The target was the peptidase M15A C-terminal domain-containing protein from an Ignavibacteria bacterium.

Target sequence: MTNGGIMDDFWEGIKWFKPEEFMCKHLMPGVCEHKGEDMMSHEFVRRLDFIREEFGKPLIVTSGFRCEKYDRSIGGKGNHPKGDAGDLLVAKGEDMYLFIDICHRAKIARIMVYKSKPHIHIDMIVNKPEGLFVL

Starting minibinder sequence: NEEEIELAIEYLKAGESLVPYFIVRLYEMLKENPDKKDEVIKEFRKWLKKAPLSDDDAKEIFKLAKLFKDKKLVKAAKKKVKKVTGEDVDDDDN

All structures and outcomes here were computed rather than measured, so every statement about binding is a prediction from a modeled interface.

The first candidate changed binder Glu3 to Gln and Phe22 to Asn. Glu3 lay in a loop near the like-charged target Asp95, while Phe22, in helix 2, rested on target Ile60. The candidate scored below the starting design, which remained the current lead. No reliable pose emerged, and losing the aromatic ring may have outweighed any relief of repulsion.

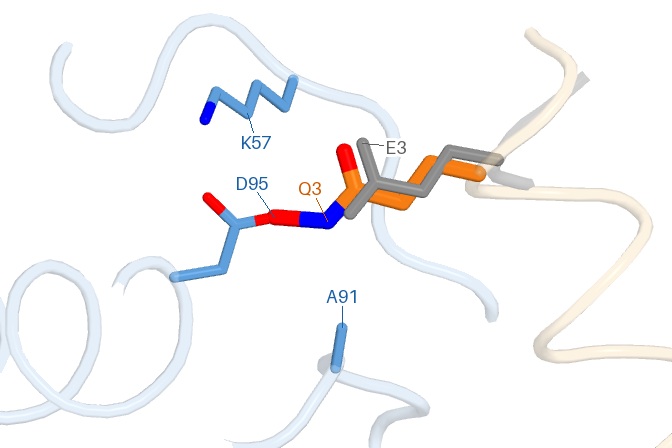
Binder Glu3 (gray) to Gln (orange), with target Lys57, Ala91 and Asp95 in blue. Here and below, any dashes link polar atoms that lie close in one sampled model; the discussion ignores those that don't recur across predictions.

Next came binder Tyr11 to Leu and Pro20 to Ala. Tyr11, in helix 1, touched target Thr62, Leu89 and Pro118; Pro20, in helix 2, had no steady partner. The pair came out behind in the prediction and could not be placed confidently. Leucine may not span the surface that tyrosine covered, though neither substitution was tested alone.

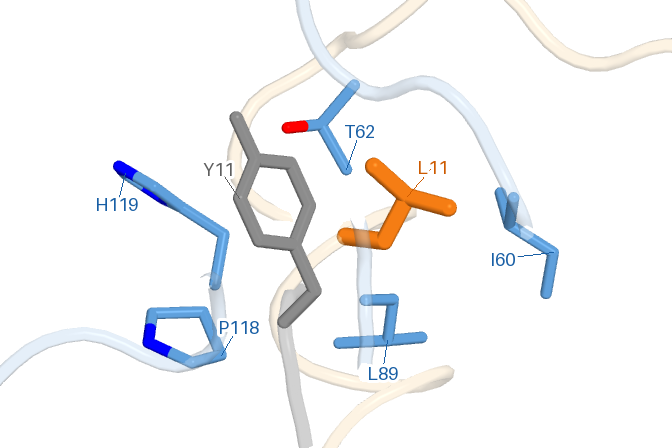
Binder Tyr11 to Leu, with target Thr62, Leu89 and Pro118.

Binder Glu4 to Val was paired with Tyr21 to Thr. Glu4, in helix 1, lay against target Pro58 and Ile60, and Tyr21, in helix 2, against target Glu20 and Glu21. This candidate scored above the current lead and replaced it. Val4 kept the Ile60 contact, Thr21 kept both glutamates, and binder Phe22 gained target Thr62. A nonpolar neighbor plausibly suited Ile60 better than a carboxylate, but either substitution could have helped.

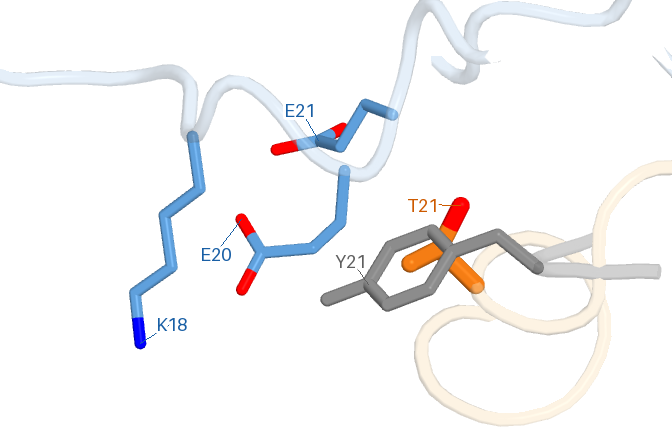
Binder Tyr21 to Thr, with target Lys18, Glu20 and Glu21.

Binder Phe22 to Gly altered the residue now touching target Ile60 and Thr62. It scored far below the current lead, with no dependable pose. Glycine removes the side chain and tends to loosen helices, and both effects may have mattered.

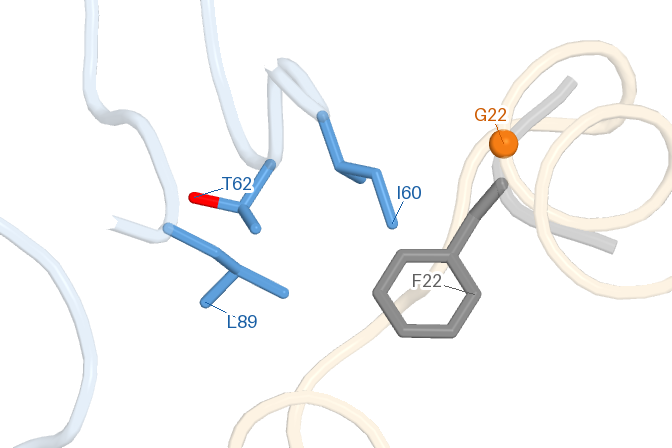
Binder Phe22 to Gly, with target Ile60, Thr62 and Leu89.

In helix 1, binder Ala8 to Leu enlarged a residue that only grazed target Leu89. The prediction put it far behind and gave no trustworthy placement. Room at this position was perhaps limited.

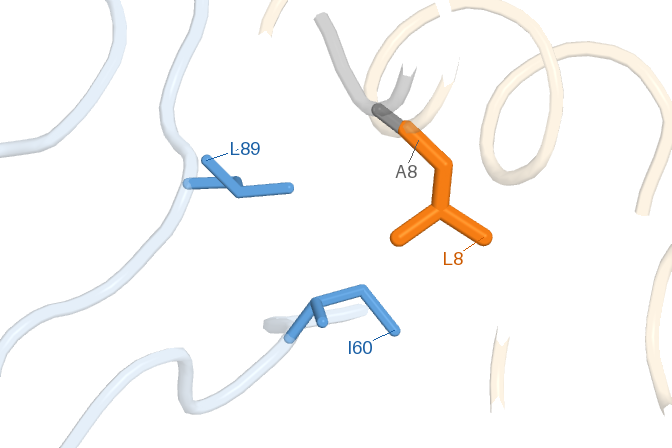
Binder Ala8 to Leu, with target Ile60 and Leu89.

Binder Pro52 to Val changed a loop residue with no consistent target contact. It came out ahead in the prediction and was carried forward. Val52 brushed target Leu27 and Met28, so a little hydrophobic contact, or release from proline's backbone constraint, may have helped.

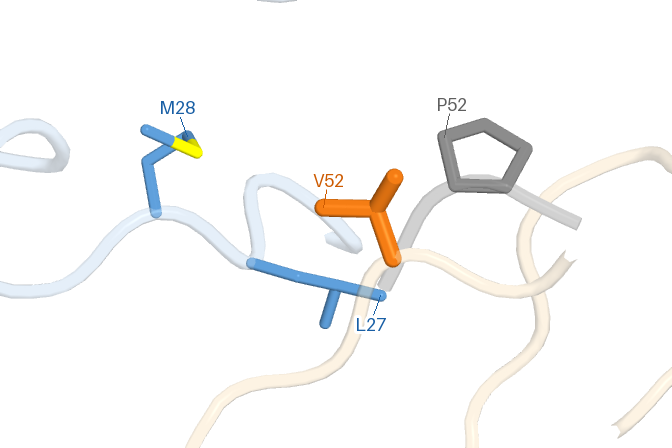
Binder Pro52 to Val, with target Leu27 and Met28.

Another candidate combined binder Leu7 to Met with Arg25 to Asn. Leu7, in helix 1, nestled against target Leu89, Val90, Ala91 and Pro118. Arg25, in helix 2, touched target Ile60, formed a salt bridge with target Glu21 and hydrogen bonded to the backbone of target Trp16. The pair scored far below the current lead. Met7 kept the same partners, while Asn25 retained Ile60 and hydrogen bonded to Glu21 but lost the salt bridge and backbone bond. Either asparagine's shorter reach or methionine's flexibility could have been responsible.

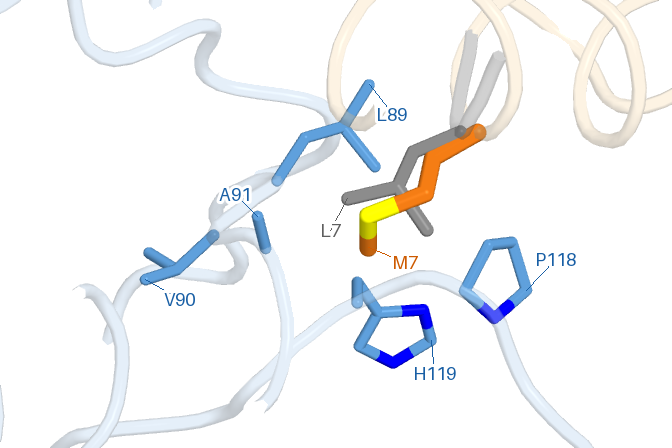
Binder Leu7 to Met, with target Leu89, Val90, Ala91 and Pro118.

Binder Ala8 to Val came with Phe22 to Ala. Ala8 had skimmed target Leu89, and Phe22 had covered target Ile60 and Thr62. This candidate fell far behind in the prediction and lacked a reliable pose. That echoed the separate losses from enlarging position 8 and shrinking position 22.

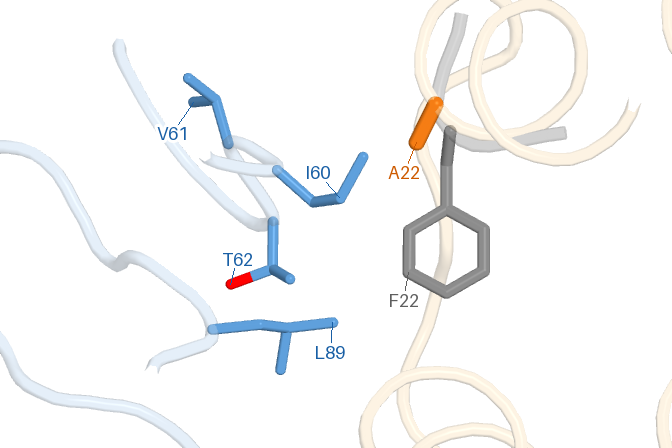
Binder Phe22 to Ala, with target Ile60, Val61, Thr62 and Leu89.

Binder Leu18 to Phe was joined by Arg25 to Ser. Leu18, in a loop, lightly touched target Lys25, while Arg25 engaged target Trp16, Glu21 and Ile60. The result scored far below the current lead. Phe18 grazed target Lys25 and Leu27, and binder Trp47 and Leu53 gained contacts with Leu27, including a backbone hydrogen bond from Leu53. Ser25 kept only Ile60, so the lost polar interactions may have outweighed these additions.

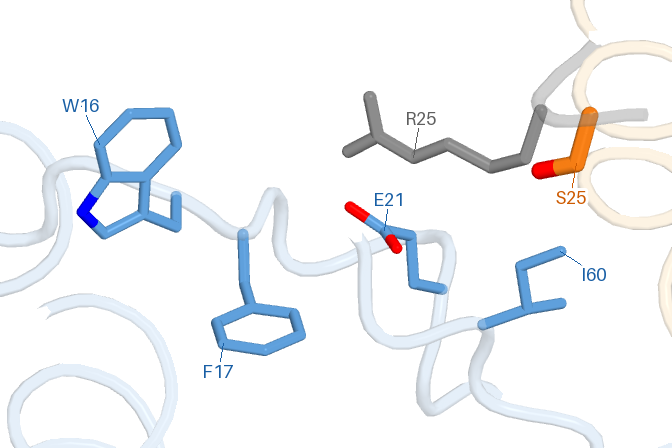
Binder Arg25 to Ser, with target Trp16, Glu21 and Ile60.

Binder Val19 to Pro changed a loop residue lying against target Glu21 and Lys25. It came out behind in the prediction. The binder adopted a different pose in which Pro19 had no steady contact, possibly because proline restricted the loop's shape.

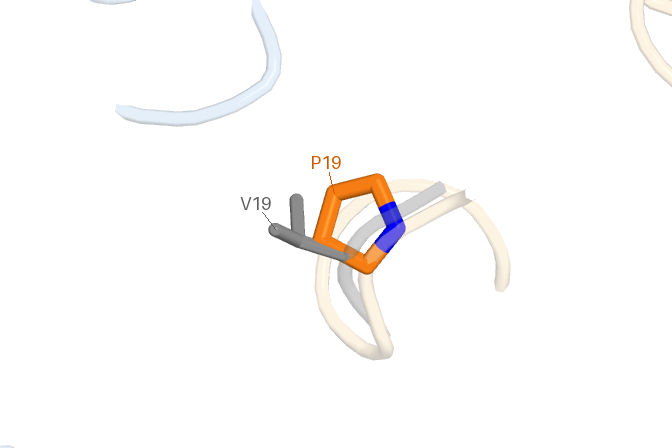
Binder Val19 to Pro, with the old binder laid onto the new pose and no target residue near enough to draw.

Binder Leu53 to Phe enlarged a loop residue that just reached target Leu27. It scored about level with the current lead and was not kept. Phe53 and binder Asp57 both settled against Leu27, but the added contact brought no clear predicted benefit.

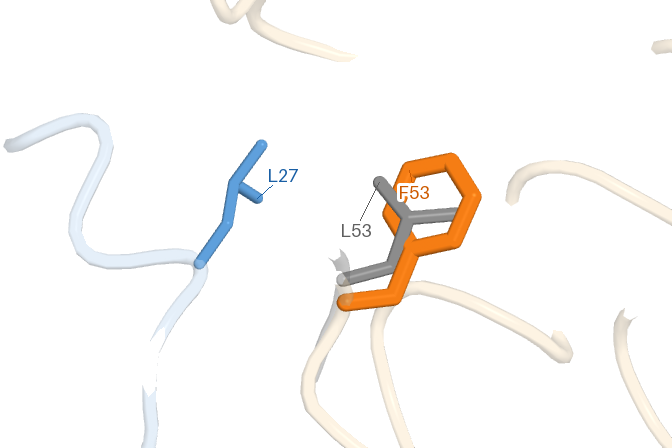
Binder Leu53 to Phe, with target Leu27.

Binder Phe22 to Met exchanged the ring over target Ile60 and Thr62 for another hydrophobic side chain. The candidate scored far below the current lead. Met22 touched only Ile60, suggesting that this position needed the ring's broad, rigid shape as well as its hydrophobicity.

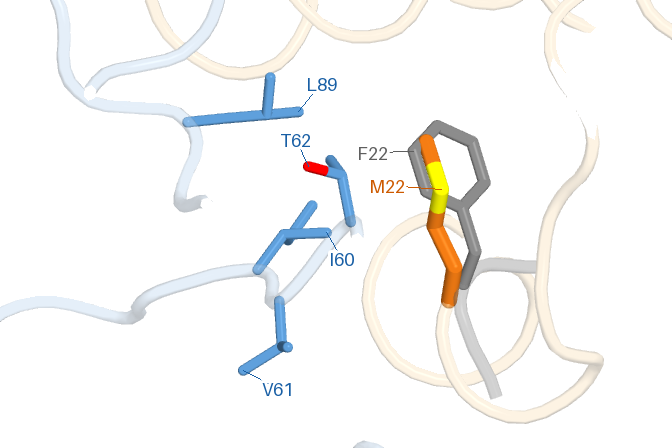
Binder Phe22 to Met, with target Ile60, Val61, Thr62 and Leu89.

Binder Val19 to Leu accompanied Tyr27 to Arg. Val19 contacted target Glu21 and Lys25; Tyr27, in helix 2, had no steady partner. The pair came out ahead in the prediction and became the current lead. Leu19 lay against target Met23, Lys25 and Thr62, while Arg27 made no consistent contact. Leucine's longer reach is a plausible explanation, although an indirect contribution from arginine cannot be excluded.

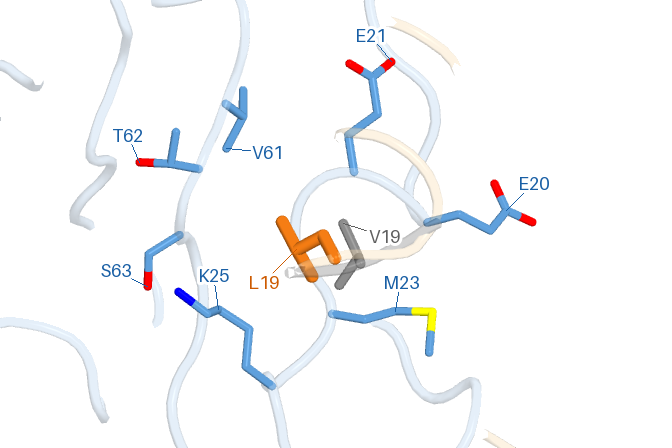
Binder Val19 to Leu, with target Glu21, Met23, Lys25 and Thr62.

In helix 1, binder Leu7 to Trp was combined with Glu10 to Phe. Leu7 then touched target Leu89, Val90 and Pro118, and Glu10 also met Pro118. This candidate scored far below the current lead and could not be positioned with confidence. The aromatic side chains may have crowded that surface.

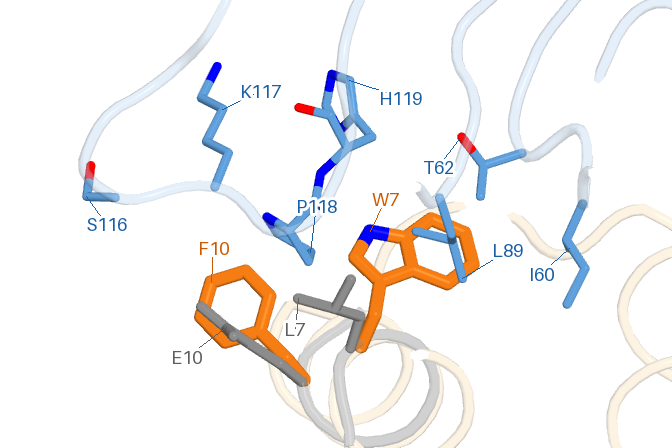
Binder Leu7 to Trp and Glu10 to Phe, laid onto the earlier pose, with target Leu89, Lys117 and Pro118.

Binder Glu3 to Gln returned alongside Leu19 to Met. Glu3 touched target Ala91 and hydrogen bonded to the backbone of target Lys92; Leu19 met target Met23, Lys25 and Thr62. The prediction placed the pair far behind. Gln3 kept only Ala91 and Met19 only Met23. Those losses probably outweighed the contacts gained by binder Val4 with target Ile60 and binder Leu7 with target Ala91.

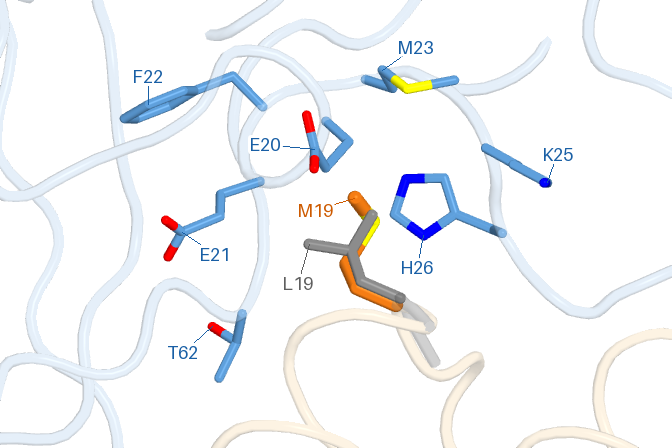
Binder Leu19 to Met, with target Met23, Lys25 and Thr62.

Binder Tyr11 to Arg replaced a residue that hydrogen bonded to target Lys25 and leaned on target Thr62 and Pro118. It scored far below the current lead, without a dependable pose. As with leucine here, losing the ring was a likely cause, and positive charge near Lys25 may have added to the cost.

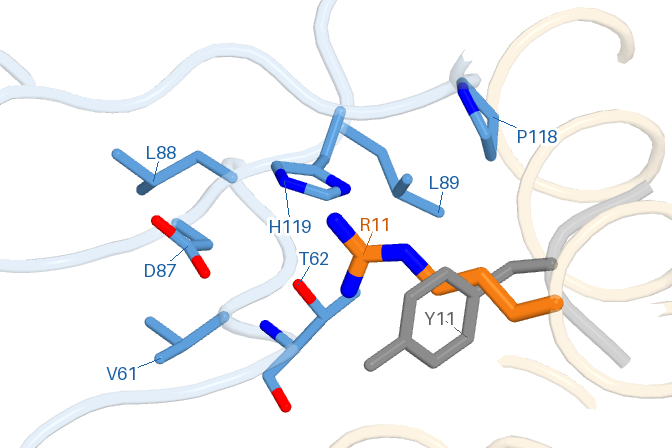
Binder Tyr11 to Arg, laid onto the earlier pose, with target Thr62, Leu89 and Pro118.

Binder Leu7 to Ile was tried with Leu19 to His. Leu7 contacted target Leu89, Val90 and Pro118, and Leu19 contacted target Met23, Lys25 and Thr62. The candidate came out far behind in the prediction, and its pose shifted. Ile7 added target Ala91, while His19 hydrogen bonded to the backbones of target Glu20 and Met23 and touched target Glu21 and His26. Despite gains elsewhere, binder Tyr11 and Ser17 lost their hydrogen bonds to target Lys25. The polar histidine may have drawn the loop into a less favorable arrangement.

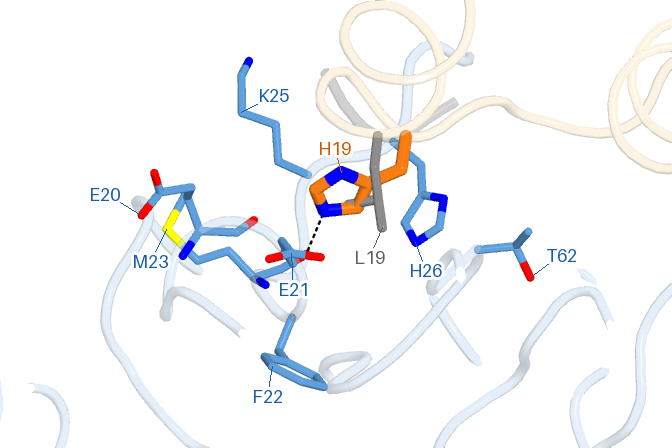
Binder Leu19 to His, with target Glu20, Glu21, Met23, Lys25 and His26.

Binder Val4 to Leu and Ala14 to Leu both lay in helix 1. Val4 by now only grazed target Ile60, Leu89 and Ala91, and Ala14 had no steady contact. The candidate scored above the current lead and took its place. Leu4 settled on target Ile60 and Leu89, and Leu14 reached target Lys117 and Pro118. Binder Leu7 gained target Ala91, and binder Tyr11 gained target Leu89 and His119. This broader packing apparently outweighed two losses: binder Phe22's contact with target Thr62 and binder Arg25's salt bridge with target Glu21.

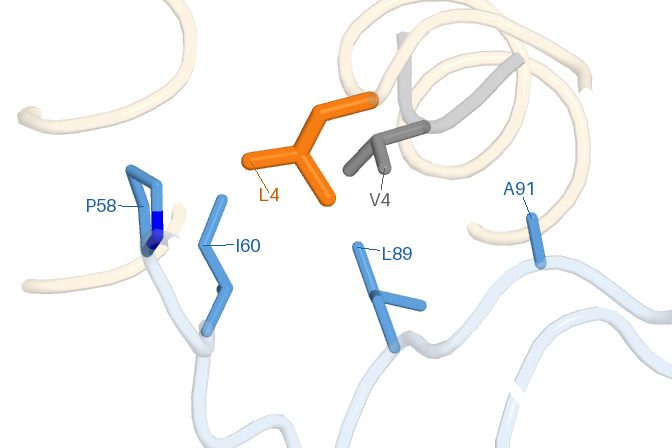
Binder Val4 to Leu, with target Pro58, Ile60, Leu89 and Ala91.

Binder Ala8 to Ile was paired with Arg25 to Phe. Ala8 skimmed target Leu89, and Arg25 rested on target Ile60. The pair scored below the current lead. Ile8 contacted target Ile60 and Leu89, and Phe25 met target Glu21 and Ile60. Binder Leu4 and Leu19 found new partners, but binder Leu4, Tyr11 and Leu14 lost target Leu89, His119 and Lys117, respectively. The added bulk may have disturbed the seating of helix 1.

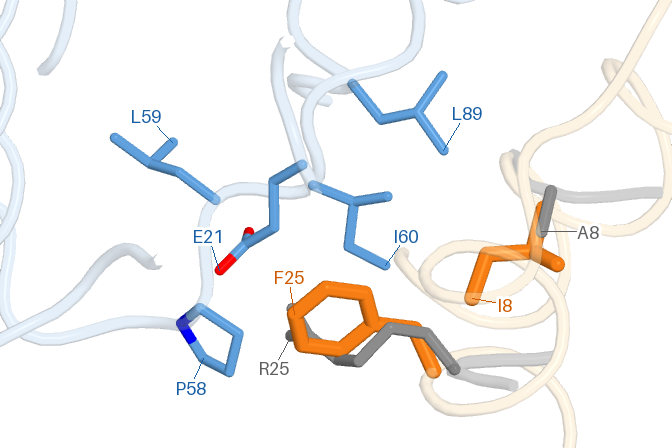
Binder Arg25 to Phe and Ala8 to Ile, with target Glu21, Ile60 and Leu89.

The best design overall carried binder Glu4 to Leu (by way of Val), Ala14 to Leu, Val19 to Leu, Tyr21 to Thr, Tyr27 to Arg and Pro52 to Val. It scored far above the starting design, with a confidently predicted interface.

Final sequence: NEELIELAIEYLKLGESLLPTFIVRLREMLKENPDKKDEVIKEFRKWLKKAVLSDDDAKEIFKLAKLFKDKKLVKAAKKKVKKVTGEDVDDDDN

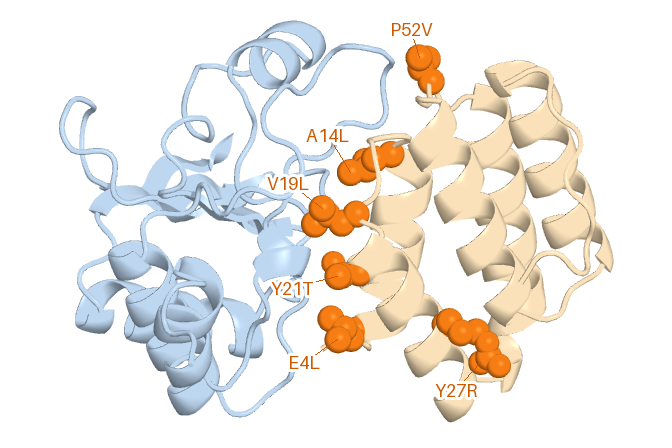
The final complex, with the target pale blue, the binder pale orange and side chains that differ from the start as orange spheres.

Against this target, the predictions favored a largely nonpolar binder face covering target Ile60, Leu89 and Pro118. On the binder, that meant leucines at positions 4, 7 and 14, a small alanine at 8, and aromatic rings at Tyr11 and Phe22. Binder Arg25 and Met29 also lay on target Ile60, and binder Thr21 met target Glu20 and Glu21. In the binder's loops, the predictions favored Leu19 beside target Lys25 and Thr62, and Val52 beside target Met28. Polar links completed the modeled interface: binder Tyr11 and Ser17 hydrogen bonded to target Lys25, binder Glu16 formed a salt bridge with target Lys117, and binder Leu53 and Ser54 made backbone hydrogen bonds with target Leu27.

The predictions disfavored removing the binder's rings at 11 or 22, enlarging position 8, and placing proline at 19. Replacing binder Leu7 or Arg25, or putting methionine or histidine at 19, also fared poorly, although these substitutions were tested only alongside others.